Student: The target is a DUF167 domain-containing protein from Chaetomiaceae.

Its sequence: MASRAIWYELAAKQAARNTLFLRCDITTGAPTSRQGIIAITEPAIKISVAAPARERRANHAVVKVLAEALNLRESNVQIIRGIKSRVKTFTAQGWWIDEPGEDRCLRRVLEYLEEARLNGGRRR

The starting nanobody, numbered sequentially along the chain: EVQLQASGGGLVQAGGSLRLSCAASRSNPIIIAMGWYRQAPGKQRELVASIIGSTYTLYPDSVKGRFAISRDNAENTVYLQMNSLKPEDTAVYYCNTRGSRGRDFWGQGTQVTVSS

Here is the predicted structure of the unmutated complex.
Amino acid sequence: MASRAIWYELAAKQAARNTLFLRCDITTGAPTSRQGIIAITEPAIKISVAAPARERRANHAVVKVLAEALNLRESNVQIIRGIKSRVKTFTAQGWWIDEPGEDRCLRRVLEYLEEARLNGGRRR
Amino acid sequence: EVQLQASGGGLVQAGGSLRLSCAASRSNPIIIAMGWYRQAPGKQRELVASIIGSTYTLYPDSVKGRFAISRDNAENTVYLQMNSLKPEDTAVYYCNTRGSRGRDFWGQGTQVTVSS
Repeated sequence: MASRAIWYELAAKQAARNTLFLRCDITTGAPTSRQGIIAITEPAIKISVAAPARERRANHAVVKVLAEALNLRESNVQIIRGIKSRVKTFTAQGWWIDEPGEDRCLRRVLEYLEEARLNGGRRR
Repeated sequence: EVQLQASGGGLVQAGGSLRLSCAASRSNPIIIAMGWYRQAPGKQRELVASIIGSTYTLYPDSVKGRFAISRDNAENTVYLQMNSLKPEDTAVYYCNTRGSRGRDFWGQGTQVTVSS
């Protein structure tokens, strides 16, 4: 099965929320002017951050980039895999992710990410 | 403002193919995504294919492997190649573009009818 950058899991019965998964390929130490989403590819979302290649700071910088792109609070975005790796997986939760329709959610995710890519990694 | 002109619909036998096209005929605004939706009588409009940016494609399972979306950025034209058509693909097909700040633009629908 081909690797996917973005996938979605429906909430288990009751109380759980839908979860969006984002596989990212991270470049650290970039100039601040180039921080953000660089490319959206099938195996990974390519993201560049100004933070140095230190685990905690780089991971937090990516959370900030993703939260801003997806119109979510930072607390709704978490790293779940690849804490020490260039390739990392994040989860996201939010009201629009909880709405029914996987295809609508994935399209909205990709639209948000593409808009962020075009705007230099931040919405204005 | 984006103006969209869709073409390529028609009547076809089951198992046949059609190619739809939709051109943005005016300025080149920032276009986040282009796509095709369809609506059969008595049903809600549903996504058939989407291309985000110039390369990332999405399809629902009902058409995956049979339909292919592509985009020509130089002409701001989106295409839908529809193969192995089935009677349940009969619908009015609409193209759309998604601009910045969530603005959607819709083309005129084109009828696709697939006979048994």

Tutor: Structures and effects on binding alike are model predictions, with no experiment behind them.

Student: The first round is S50H+N96A. The binder's S50, in CDR2, and N96, in CDR3, both hydrogen-bond to the target's R107. What happens?

Tutor: The pair is predicted to be harmful, so the start remains the working design. H50 lies against R107 and bonds to target E111, but A96 makes no lasting contact, and the binder's Y37 also loses R107. Stripping that arginine of its hydrogen bonds may be the cost.

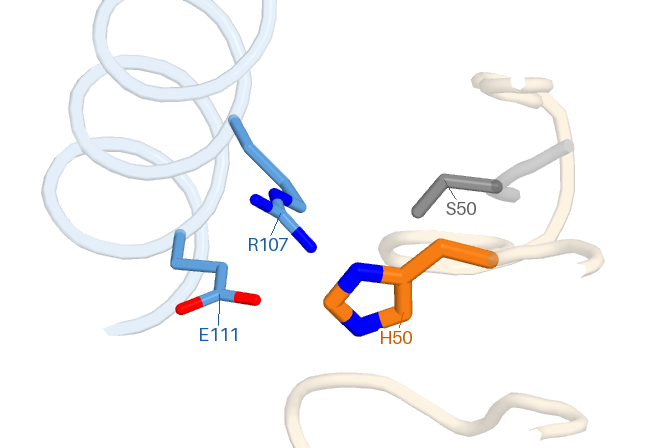
S50H beside target R107 and E111, with the old side chain gray, the new one orange and the target's residues blue. Only one of the repeated predictions is pictured each time, with dashes for its possible hydrogen bonds; the text goes by what most predictions agree on, which may be fewer bonds.

Student: What about I32V? This CDR1 isoleucine rests against E111, E114 and E115 on a target helix.

Tutor: It is predicted to be helpful and enters the working design. Valine reaches the same glutamates, while the binder's I52 gains contact with target R107 and Y37 stops packing there. Perhaps the shorter branched side chain lets the helix sit more comfortably.

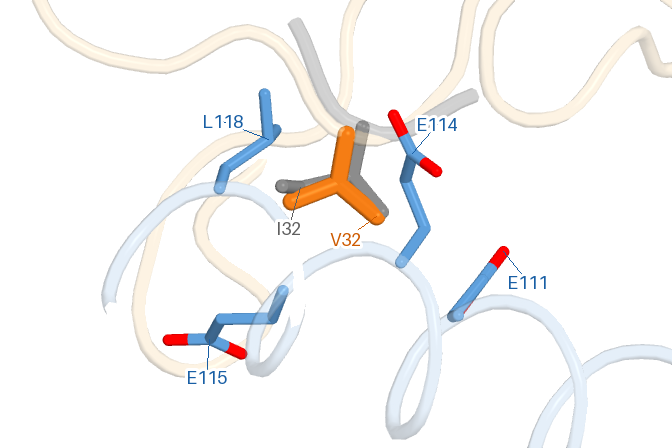
I32V with target E111, E114, E115 and L118.

Student: Next is I30R+Y56F. I30, in CDR1, touches target L118 and R122. Y56, in CDR2, contacts target I40 and L110 and hydrogen-bonds to the backbone of I40 and T41.

Tutor: Together they are predicted to be harmful, and neither is kept. R30 touches L118 and bonds to its backbone and to target N119. F56 keeps the hydrophobic contacts and adds target E42, but has no hydroxyl for the backbone bonds. The binder's I52 also loses R107, and R101 its backbone bond to E115. These losses may outweigh the gains.

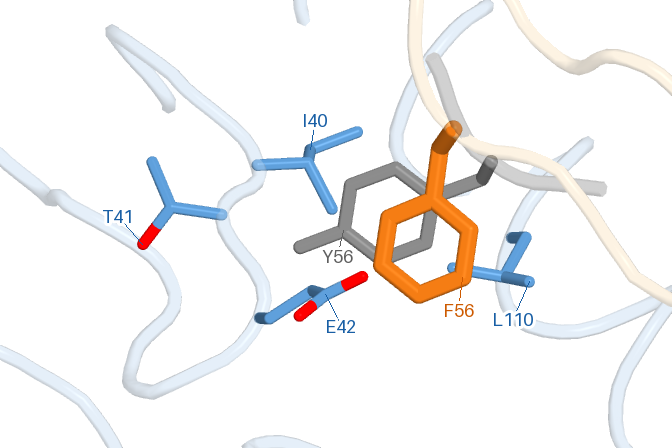
Y56F with target I40, T41, E42 and L110.

Student: And I30R alone, replacing the isoleucine beside target L118 and R122?

Tutor: That is predicted to be harmful too, so it is set aside. Arginine forms the same bonds with L118 and N119, but the R122 contact goes, and the binder's I52 again leaves target R107. New hydrogen bonds need not pay off, perhaps because a flexible, charged side chain must give up freedom and water to make them.

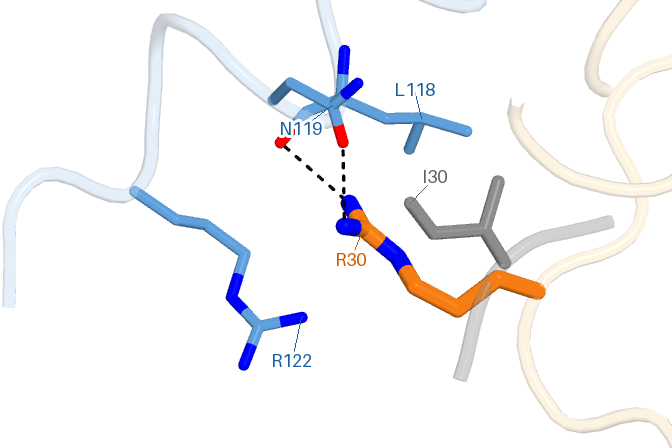
I30R with target L118, N119 and R122.

Student: Now I30R+G53A+Y56F. I30 and Y56 start with the contacts we described, and G53, in CDR2, only grazes target E114.

Tutor: This combination is predicted to be helpful, and all three changes carry forward. A53 presses against E114, R30 holds target L118, and F56 covers I40, T41, E42 and L110. The binder's S100 gains L118 and a backbone bond to N119, though R101 loses its bond to E115. Since the same set without G53A fares worse, alanine makes the difference here. Its methyl probably fills a small gap, and may also steady the loop.

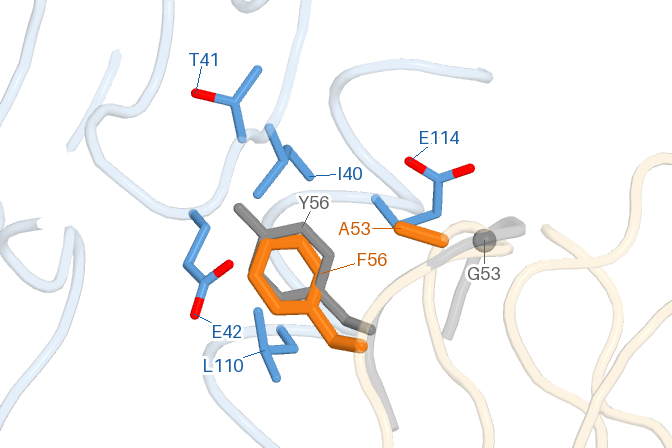
Y56F and G53A with target I40, T41, E42, L110 and E114.

Student: How does V32H+S50D fare? V32 sits against target E111, E114 and E115, while S50 now just brushes R107.

Tutor: It is predicted to be very harmful and is dropped. D50 forms a salt bridge with R107 but also lies near the negative E111. H32 bonds to E115 yet loses E111, and the binder's R30 and S100 loosen their hold on target L118 and N119. Charge repulsion, the bulky ring or both could be responsible.

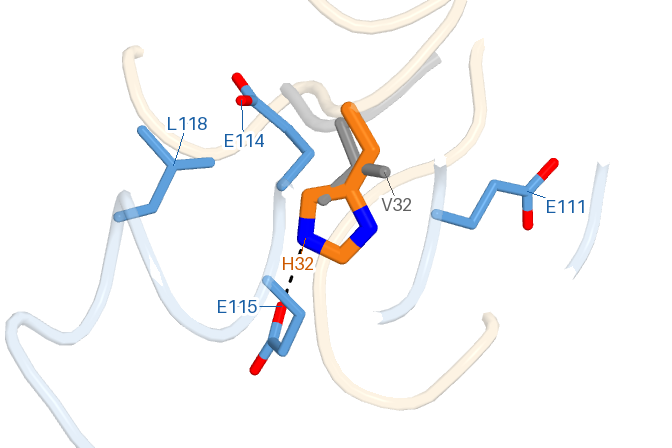
V32H with target E111, E114, E115 and L118.

Student: Then I52D+R98Y. I52, in CDR2, lies across target R107, L110 and E111, and R98, in CDR3, forms a salt bridge with E111.

Tutor: The prediction is that this is severely harmful, so the working design stands. No reliable binding arrangement emerges, leaving no new contacts to read. Plausibly, an acid suits a site beside L110 and E111 poorly, and tyrosine cannot replace arginine's charge.

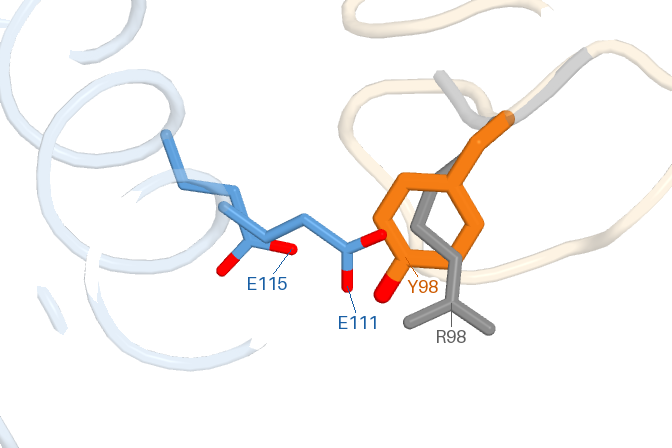
R98Y with target E111 and E115, the variant overlaid on the earlier design's pose.

Student: What does A33S do? That CDR1 alanine has only a glancing contact with target E111.

Tutor: It is predicted to be harmless, with essentially no effect, and A33 stays. Serine touches E111 and hydrogen-bonds to it. That bond may merely replace one the glutamate would make with water.

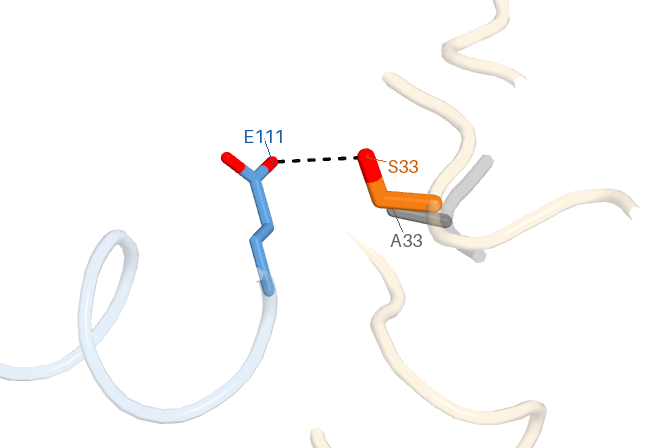
A33S with target E111.

Student: And R98K, at the arginine that lies against target E111 and pairs with its charge?

Tutor: This change is predicted to be harmful, and arginine is retained. Lysine keeps both the contact and the salt bridge, so the local picture explains little. The binder's S100 does lose target L118, which might reflect a shift in CDR3.

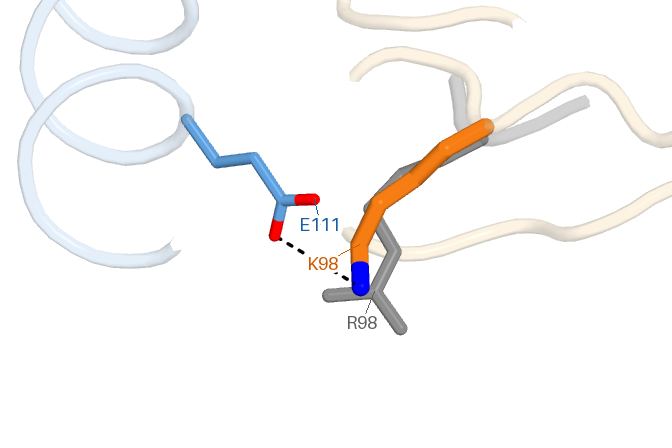
R98K with target E111.

Student: Next comes I52S+N96G+R98P. I52 contacts target R107, L110 and E111, N96 skims R107, and R98 pairs with E111.

Tutor: The trio is predicted to be highly harmful and is discarded. The model cannot place the binder with confidence. Serine offers less hydrophobic surface, proline removes the charge, and glycine and proline could both reshape CDR3, but their shares cannot be separated.

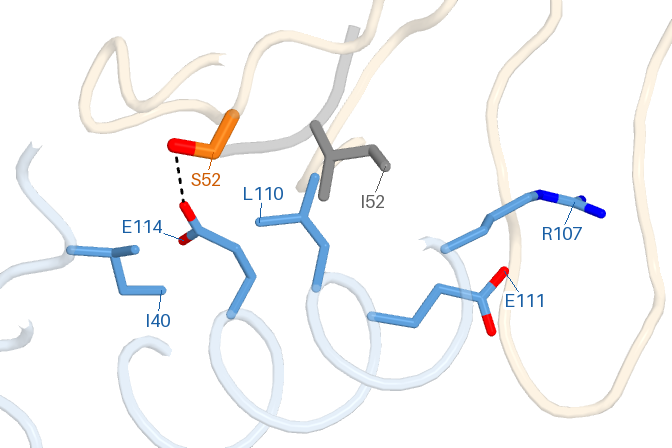
I52S with target I40, R107, L110, E111 and E114.

Student: What about T55A+F56L in CDR2? T55 has no stable contact, and F56 covers target I40, T41, E42 and L110.

Tutor: These are predicted to be very harmful, so both are left out. A55 makes no contact either, and L56 keeps E42 and L110 but misses the strand residues I40 and T41. The binder's I52 loses target R107 and E111, and S100 loses L118, although Y37 and N96 regain R107. Leucine probably cannot span the patch as a ring does, though T55A could also affect the loop.

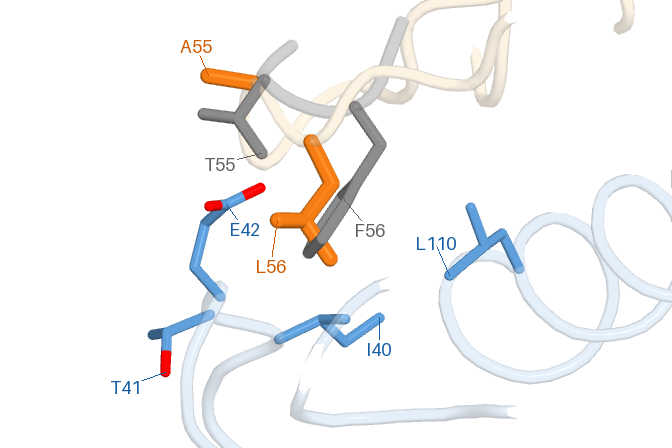
F56L and T55A with target I40, T41, E42 and L110.

Student: Now I52K+F56L+S100I. I52 touches target R107, L110 and E111, F56 bridges strand and helix, and S100, in CDR3, meets L118 and makes a backbone bond to N119.

Tutor: A strongly harmful effect is predicted, and nothing carries forward. The complex is too uncertain for contacts to be assigned. Lysine might be repelled by R107 while the ring at 56 is also missing, and the part S100I plays is unknown.

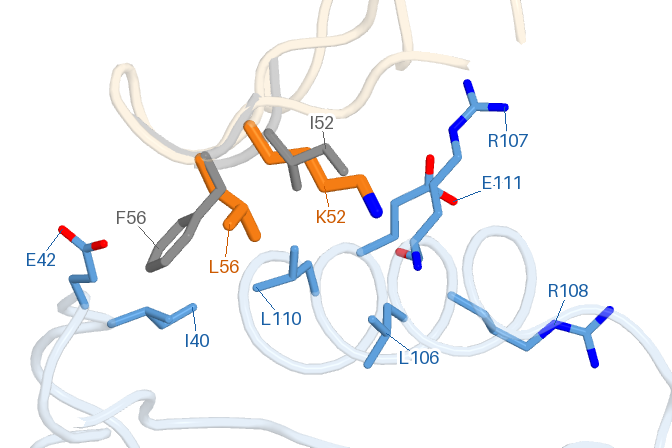
I52K and F56L overlaid on the earlier design's pose, with target I40, E42, R107, L110 and E111 among the residues drawn.

Student: How about V32I+T55S? V32 contacts target E111, E114 and E115, and T55 has no regular partner.

Tutor: The pair is predicted to be harmful and is not adopted. I32 touches the same glutamates, and S55 stays uninvolved. The binder's R30 and R101 gain bonds to target N119 and E115, but S100 loses L118 and N119. Isoleucine's extra bulk may nudge CDR3, though T55S is not ruled out.

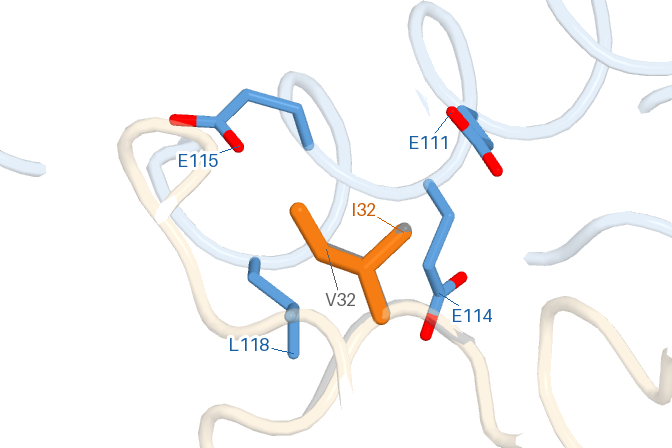
V32I with target E111, E114, E115 and L118.

Student: And V32I+A53G+R98K? V32 lies by those glutamates, A53 presses on target E114, and R98 forms the salt bridge with E111.

Tutor: This set is also predicted to be harmful, leaving the working design unchanged. I32 keeps its neighbors, but G53 hardly reaches E114, and K98 touches E111 without a salt bridge. S100 again loses target L118 and N119. The result fits a role for the methyl at 53, without isolating it.

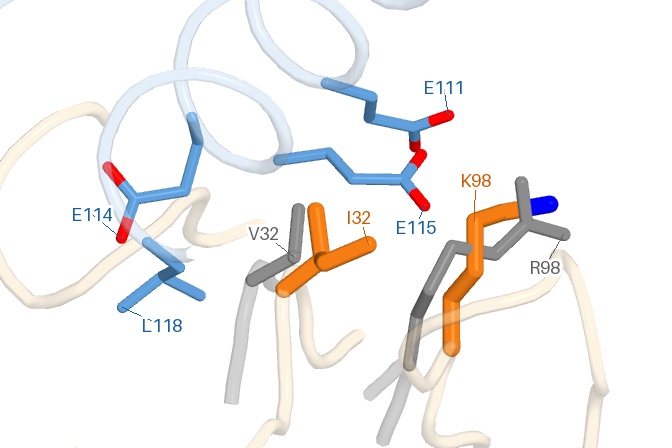
V32I and R98K with target E111, E114, E115 and L118.

Student: Then I52R+F56W. I52 rests on target R107, L110 and E111, and F56 on I40, T41, E42 and L110.

Tutor: They are predicted to be severely harmful and are rejected. No dependable pose is found. Two larger side chains may crowd the area around L110, and arginine would bring positive charge near R107. Every replacement of I52 so far has gone with an uncertain pose, though always alongside other changes.

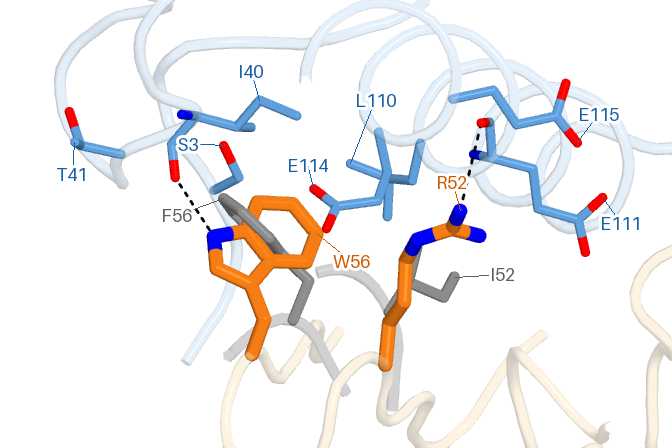
F56W and I52R with target residues including I40, T41, L110, E111 and E114.

Student: What of R30T+V32A? R30 lies against target L118 and bonds to its backbone, and V32 meets E111, E114 and E115.

Tutor: The two are predicted to be harmful, so R30 and V32 remain. T30 scarcely reaches L118, and A32 keeps only E114. The shorter side chains probably leave CDR1 with too little contact on the helix.

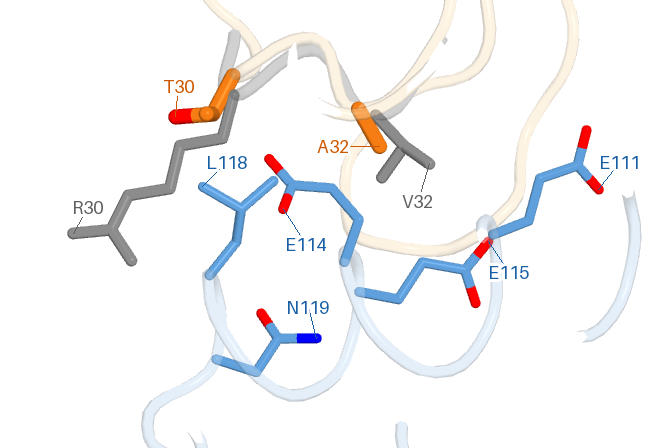
V32A and R30T with target E111, E114, E115, L118 and N119.

Student: Next is N28I+L58V. N28, in CDR1, has no consistent contact, and L58, in CDR2, touches target R107.

Tutor: This pair is predicted to be helpful, and both join the working design. I28 makes no lasting contact, while V58 keeps R107 and adds target D103. The binder's R30 gains a bond to N119, and S100 trades its L118 contact and backbone bond for hydrogen bonds to E115 and N119. Valine may seat the helix better, but an indirect effect of I28 is possible too.

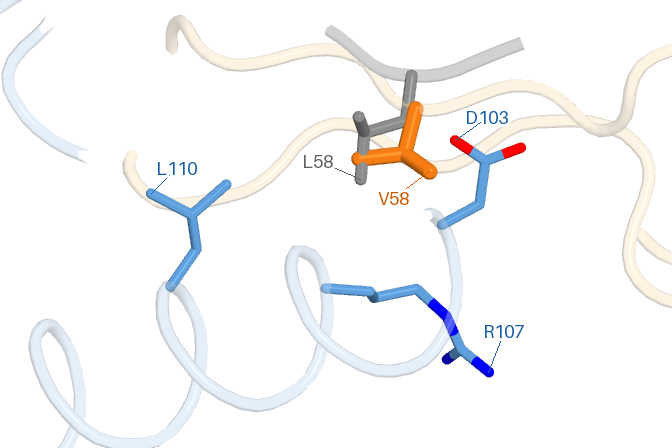
L58V with target D103, R107 and L110.

Student: Now V32I+S54E+T55S. V32 currently touches target E111 and E114, and neither S54 nor T55, in CDR2, has a settled partner.

Tutor: Overall this is predicted to be harmless, but with no gain it is not kept. I32 adds E115 and the binder's R101 bonds to target N119, while E54 puts a negative charge near E114 and S55 stays out of contact. Gains and repulsion may cancel.

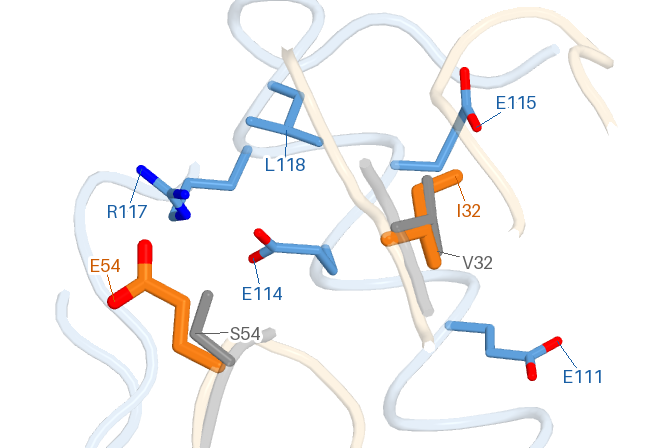
V32I and S54E with target E111, E114, E115, R117 and L118.

Student: And V32I+R98K, with V32 against target E111 and E114, and R98 paired with E111?

Tutor: It is predicted to be harmless, making no real difference, and the working design stays. I32 adds E115 and K98 keeps the salt bridge, but S100 loses its bonds to target E115 and N119. Each change is unfavorable alone in an earlier design, so their cost seems to depend on the surrounding residues.

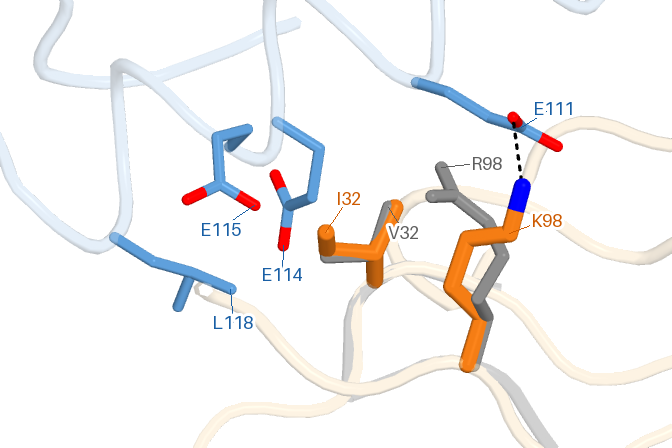
V32I and R98K with target E111, E114, E115 and L118.

Student: Which design comes out best overall?

Tutor: The one from round 17, carrying N28I+I30R+I32V+G53A+Y56F+L58V. It is predicted to bind far better than the start, and its modelled interface is confident.

Its sequence: EVQLQASGGGLVQAGGSLRLSCAASRSIPRIVAMGWYRQAPGKQRELVASIIASTFTVYPDSVKGRFAISRDNAENTVYLQMNSLKPEDTAVYYCNTRGSRGRDFWGQGTQVTVSS

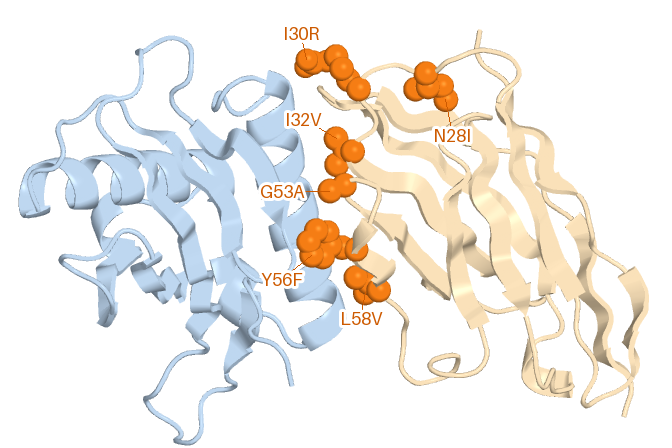
The whole final complex, with the target pale blue, the binder pale orange and the side chains that differ from the start as orange spheres.

Student: So what does this target want from a binder?

Tutor: The predictions favor covering the helical face from target D103 to N119, along with the neighboring I40, T41 and E42. At the center, they favor a hydrophobic isoleucine at binder position 52 over R107, L110 and E111, an aromatic ring at 56 between strand and helix, and a positive residue at 98, preferably arginine, opposite E111.

Compact nonpolar side chains suit the positions around these: alanine at 53 against E114, valine at 32, where isoleucine is sometimes tolerated, and probably valine at 58. At one end of the site, the binder's R30, S100 and R101 bond to target L118, N119 and E115, although R30 is favored only in combination. At the other, framework K64 pairs with target D103.

The predictions weigh against sets of changes that make 52 polar or charged, replace the ring at 56 with leucine, remove the charge at 98, put histidine or alanine at 32, or place an acid close to E111. They favor close fit across the whole site over any single added hydrogen bond or salt bridge.